The target is an N-acetyltransferase domain-containing protein: MTPLELGLELVPAERKQIISRLMQFYLYDFTRYLDLDVDRDGAFPAYPGLEAYWNSGHNKYPYLITCDNRPAGFALVDRLLRSSEGQYYMTEFFVMQKYRRSGVGKWAAHRLFDMFPGDWKVSQIRANEPARSFWHRVIGEYTKGSFKEKFNPQQGNPSQYFSTLNAGKVNK

The starting minibinder is: MNDGLIRFVVYRYYDMFEFFDDDDAKEIIRRLKELLRESTNPEVRRLLKEILKEFSLYSKKRN

Here is the predicted structure of the unmutated complex.
Amino acid sequence: MTPLELGLELVPAERKQIISRLMQFYLYDFTRYLDLDVDRDGAFPAYPGLEAYWNSGHNKYPYLITCDNRPAGFALVDRLLRSSEGQYYMTEFFVMQKYRRSGVGKWAAHRLFDMFPGDWKVSQIRANEPARSFWHRVIGEYTKGSFKEKFNPQQGNPSQYFSTLNAGKVNK
Amino acid sequence: MNDGLIRFVVYRYYDMFEFFDDDDAKEIIRRLKELLRESTNPEVRRLLKEILKEFSLYSKKRN
């Protein structure tokens, strides 16, 4: 299958509604794992803290994933500053159903790993086995299997820890 | 009403908290306090209070 034109764009404040609209589809996917209710207008409530990606200054990165210049998903990345090295968290990551199984998710994740060299953490809800499987594959391919997995002792949620300090290295 | 979404976001904060510096921790604690003030559901309020206590203890342990 011939690859389409893929893009990854920081979303400026004047276009932030694209993310809040895509968030509705993301939250719908989570209704199978979480007790989420729509409000009286038929929408899920606003995602707490989403405005911080435009109002809090730096270290919060709202990305739109595009395919042939159409919205295909989004990513929220946080840079965390406990140490002098870059420490990044994939706060939210979403690809529209239409673009799953086409490599768009892997491409976007790997592009973000290249753009943000440093230590990363990615987490999943324990019950969301498909997300855990996806991240195992994507991180494993990027790092050639060089990641650690730990489980939150209270909730059992898995997290993967890995480094992307080889940014710019061509993986085969 | 928003119990599931608040729980979801709080668990994201748990997963990030080990990497917060003091400014990040203060911001997240402030946001949790705002959510607590806006929430009327007793179970959600209880969760938020427990998390605020845990984040306070975690911050002291780091020092």

All structures and outcomes here are computed rather than measured, with each effect drawn from a comparison of predicted interfaces.

We begin with the binder variant D15E+R62A, which ranks lower than the start. In helix 1, D15 hydrogen-bonds to target S123. The longer glutamate trades that bond for one to target N152 and a salt bridge with target K121. In helix 3, alanine removes a positive charge beside target R82, but binder E18 and F19 lose their backbone bonds to that arginine. Either substitution could be responsible.

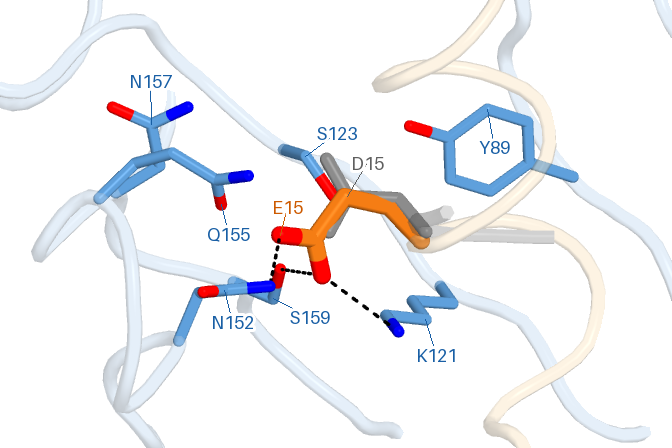
D15E, with the old side chain gray, the new one orange, and target residues including K121, S123 and N152 blue. The close-ups each come from a single predicted structure, whose polar contacts are dashed; some don't hold up in repeat predictions, and the text doesn't count them.

R31Y, in helix 2, is a poorer predicted binder. R31 rests against target G49, close to the like charge of target K60. Tyrosine would remove that repulsion, but the variant cannot be placed reliably, so contacts offer no explanation.

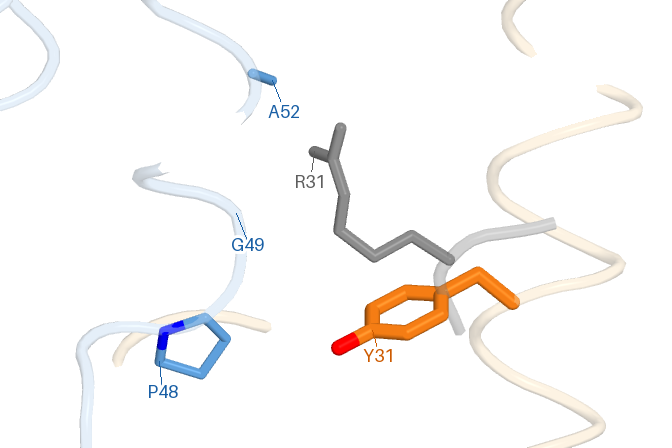
R31Y beside target P48, G49 and A52.

With L5I+D15I, binding is predicted to be much weaker. Binder L5, in helix 1, nestles among target L27, P45, Y47 and P48. Isoleucine branches nearer the backbone and may fit there less well, while at position 15 it cannot supply aspartate's side-chain hydrogen bond. No trustworthy complex emerges to test either idea.

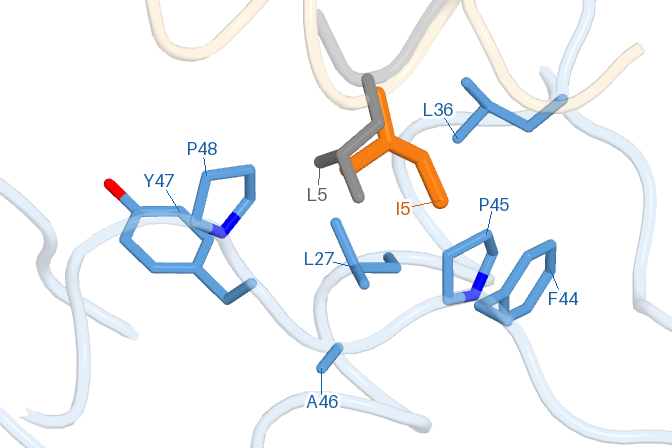
L5I among target L27, P45, Y47 and P48.

D15Q on its own ranks far lower. Glutamine can still hydrogen-bond, but it is longer and uncharged, and the binder's placement becomes uncertain. This suggests that the site by target Y89, K121 and S123 prefers a short, acidic side chain.

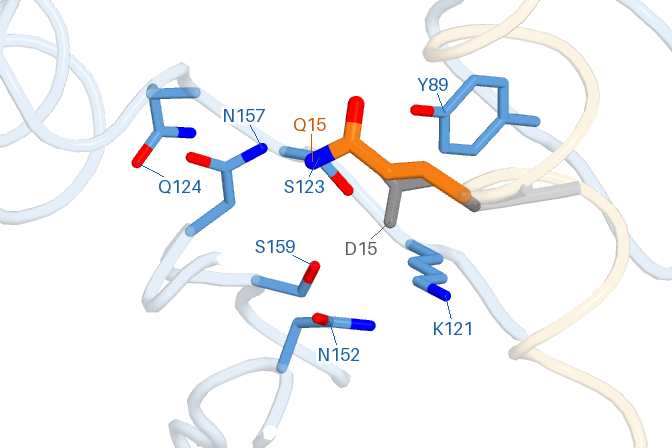
D15Q near target Y89, K121 and S123.

N2I+D15E is predicted to diminish binding sharply. Binder N2, in the opening loop, lies against target P45, and the new contacts are unresolved. Both variants containing E15 fall behind, which fits a preference for aspartate, although neither isolates that substitution.

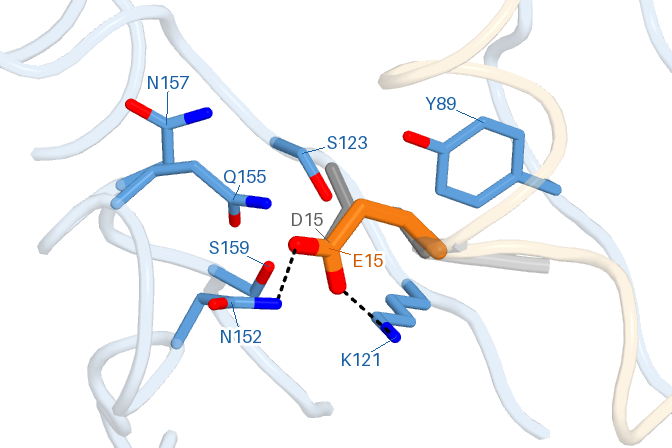
D15E with target Y89, K121, S123 and N152.

L47F, in helix 3, is predicted to bind more tightly and becomes the running best. Neither leucine nor phenylalanine keeps in contact with the target here, but binder D15 gains a hydrogen bond to target Y89. Perhaps the larger ring adjusts the binder's own packing and, through it, the position of helix 1.

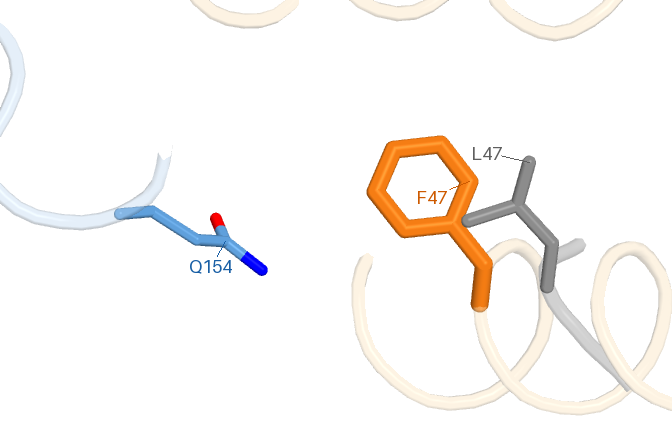
L47F, shown with target Q154.

Building on that design, L5F+R12Q gives a much poorer predicted binder. Binder R12, in helix 1, forms a salt bridge with target E92 and hydrogen-bonds to the backbone of target T91 and S123. Glutamine lacks its charge and reach, and phenylalanine may crowd the place L5 occupies by target P45, Y47 and P48. Without a dependable structure, both explanations remain inferences.

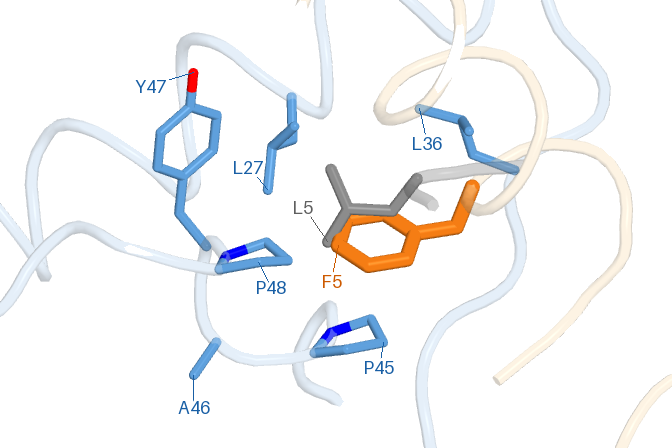
L5F beside target P45, Y47 and P48.

Y14W+M16Q, both in helix 1, ranks far below the running best. Binder Y14 touches target N152, and binder M16 lies against target D78, L80 and Y89. The variant's docking is unclear, but tryptophan's bulk or the exchange of greasy methionine for a polar amide could spoil the fit.

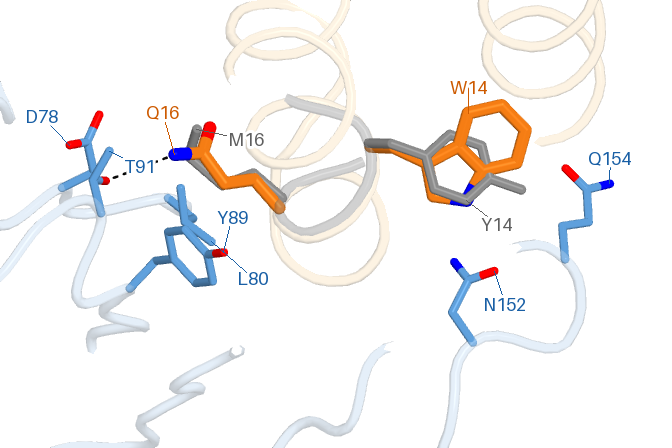
M16Q and Y14W with target D78, L80, Y89 and N152.

For Y11Q+D15R, the prediction is much weaker binding. In the running best, binder Y11 leans on target Q155 and hydrogen-bonds to it. Glutamine gives up the ring, while arginine at position 15 would bring a long, positive side chain next to target K121. Repulsion is plausible, though no reliable arrangement confirms it.

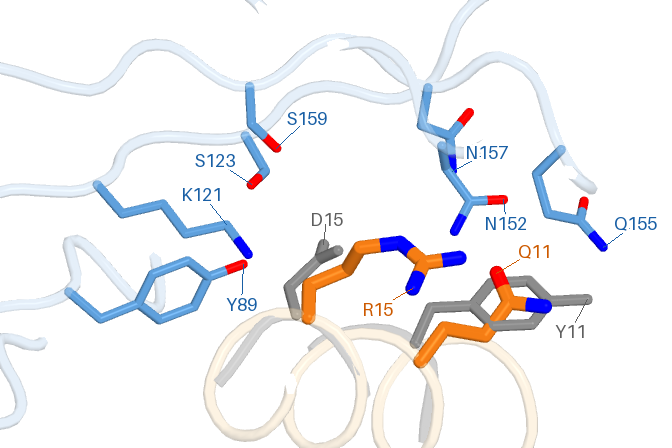
D15R and Y11Q near target K121, S123 and Q155.

V9M, in helix 1, ranks far lower. Methionine meets target Y47 and P48 just as valine does, yet binder D15 loses its contact with target Y89 and its hydrogen bond to target S123. The longer side chain may nudge the helix, with consequences farther along.

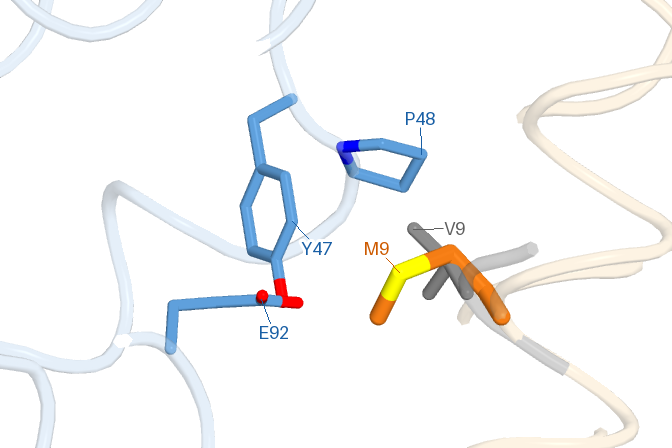
V9M with target Y47, P48 and E92.

In helix 3, F47V+E50L is predicted to diminish binding greatly. Binder F47 has no lasting target contact and E50 only grazes target Q154, so direct contacts do not explain why the complex becomes uncertain. Shrinking one side chain and making the other hydrophobic might disturb the binder's fold.

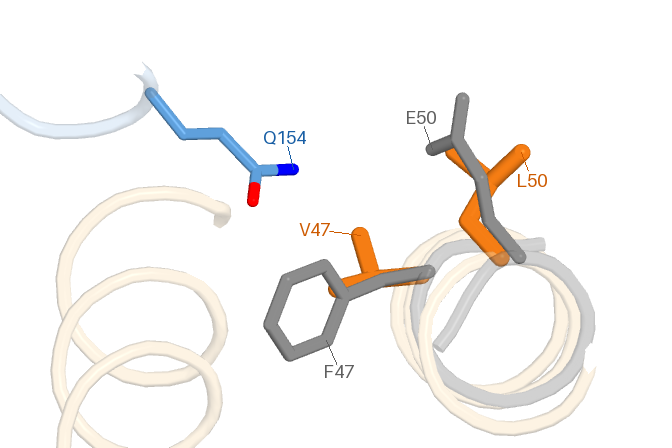
E50L and F47V with target Q154, the variant overlaid on the earlier design's pose.

N2R makes a far poorer predicted binder. In the running best, asparagine fits against target L36 and P45 and hydrogen-bonds to the backbone of target D37. Arginine exchanges all of this for a salt bridge with D37, and binder R31 leaves target G49. The close fit appears to be worth more than the charge pair.

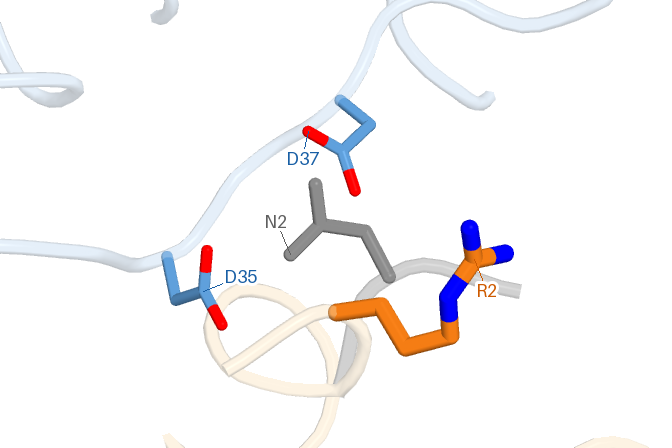
N2R near target D35 and D37, with the old binder overlaid on the new pose.

D15H+R62K is predicted to bind much more weakly. Histidine puts a bulkier, mostly neutral ring where aspartate bonds to target Y89 and S123, and lysine keeps a positive charge at the position facing target R82. The new contacts cannot be trusted, though the earlier D15Q result makes position 15 the likelier cause.

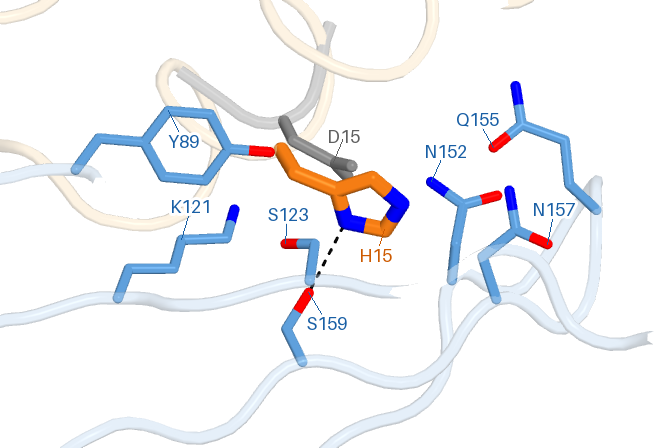
D15H among target Y89, K121 and S123.

V9I+F17A ranks higher, and both substitutions join L47F in the running best. Isoleucine still sits against target Y47 and P48, adding bulk while keeping the branched shape that methionine lacks. In helix 1, binder F17 has no consistent target contact, whereas alanine brushes target R82.

In the binder's adjoining loop, E18 now packs against target Y161, and F19 gains a backbone hydrogen bond with target L81. Meanwhile, binder Y11, R12 and D15 lose hydrogen bonds to target Q155, S123 and Y89, respectively. A better-seated loop may outweigh those losses, but we cannot credit either substitution alone.

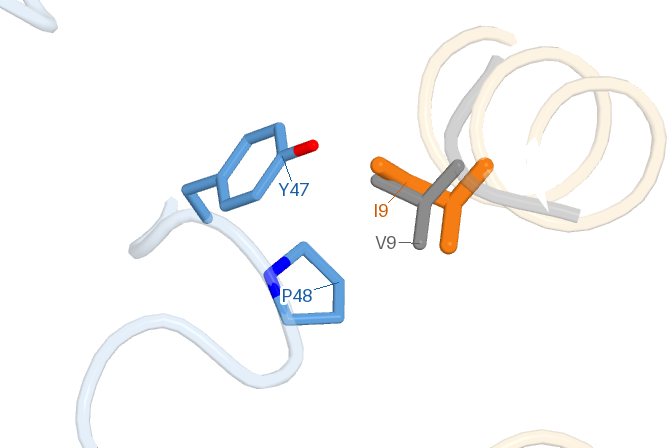
V9I beside target Y47 and P48.

Y58F, in helix 3, leaves the ranking essentially unchanged and is not kept. Without its hydroxyl, the ring no longer stays against target R82, while binder M1 picks up contact with target P45. The tyrosine's contact seems to contribute little.

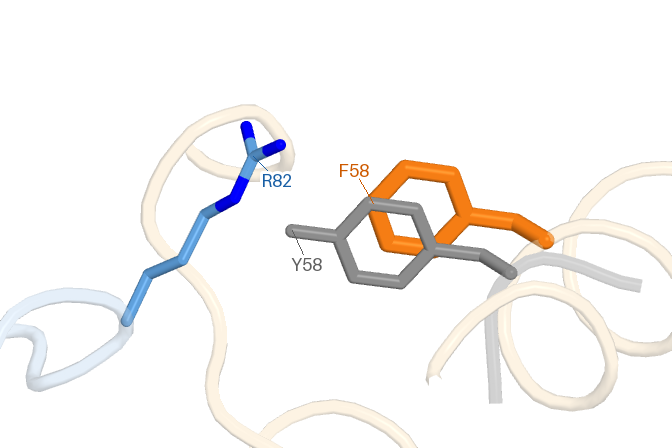
Y58F with target R82.

D21G is predicted to boost binding and is carried forward. In the loop before helix 2, aspartate rests on target L81, while glycine only skims target L81 and R82. The gains come in helix 2, where binder D24 meets target L80 and hydrogen-bonds to the backbone of target L81, and binder E27 forms a salt bridge with target K60. Glycine's small size and flexibility may let that helix settle closer.

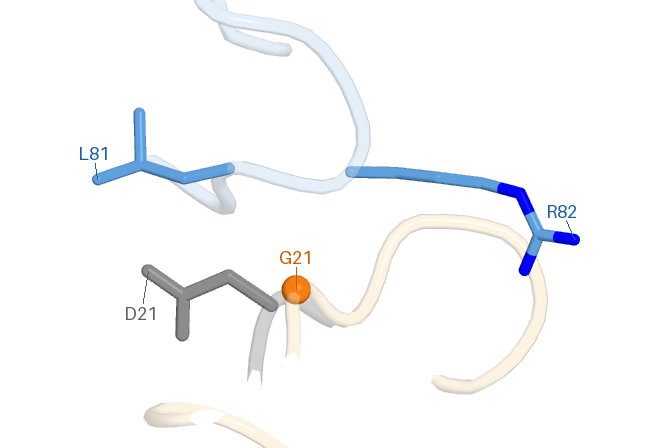
D21G beside target L81 and R82.

I9V+F19L ranks far lower. Valine preserves the packing against target Y47 and P48. Leucine still reaches target L80, Q87 and K121, but loses phenylalanine's contact with target Y161 and the backbone bonds to target L81 and R82. Binder E27 and R31 also let go of target K60 and G49, although binder Y11 and R12 regain hydrogen bonds. The ring may hold the loop in place, but its effect is not isolated.

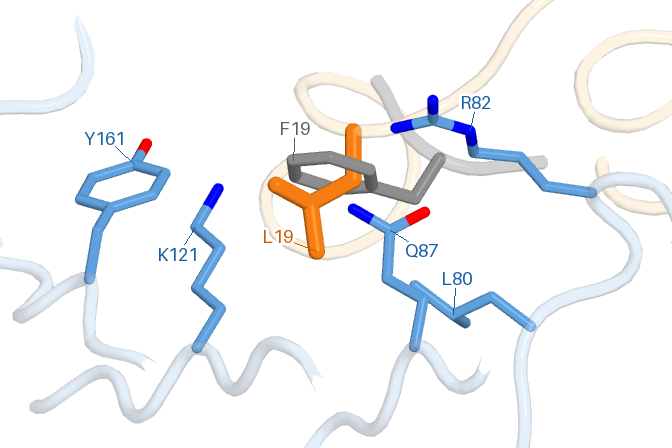
F19L among target L80, R82, Q87, K121 and Y161.

The overall best, a far better predicted binder than the start, carries V9I+F17A+D21G+L47F: MNDGLIRFIVYRYYDMAEFFGDDDAKEIIRRLKELLRESTNPEVRRFLKEILKEFSLYSKKRN

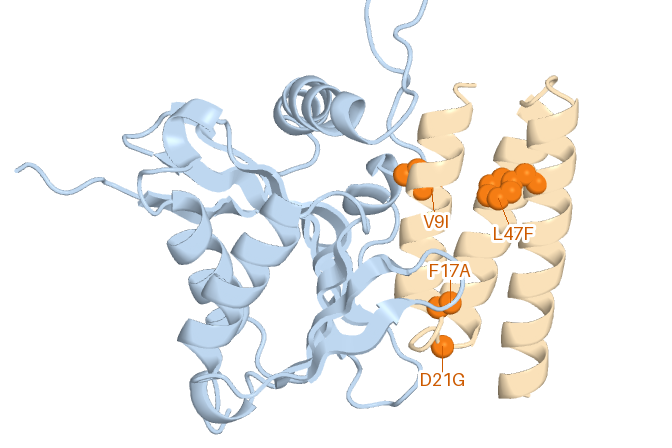
The final complex, with the target pale blue, the binder pale orange, and side chains that differ from the start as orange spheres.

So what does this target want? The predictions favor a helix 1 with hydrophobic side chains of matching shape: L5 against target P45 and P48, F8 against target F30, L34 and I125, a compact, branched residue at position 9 against target Y47 and P48, and M16 against target L80 and Y89. Among them sit the binder's charged anchors, R12 for target E92 and the short, acidic D15 near target K121 and S123.

Beyond that helix, they favor a binder with a small, polar N2, an aromatic F19 beside the E18 salt bridge to target K121, and glycine at position 21, with helix 2 reaching target L81 and K60. Phenylalanine at binder position 47 appears to help indirectly. They argue against replacing D15, putting long side chains at positions 2 or 9, and assuming that a new salt bridge or the removal of a like charge will pay off.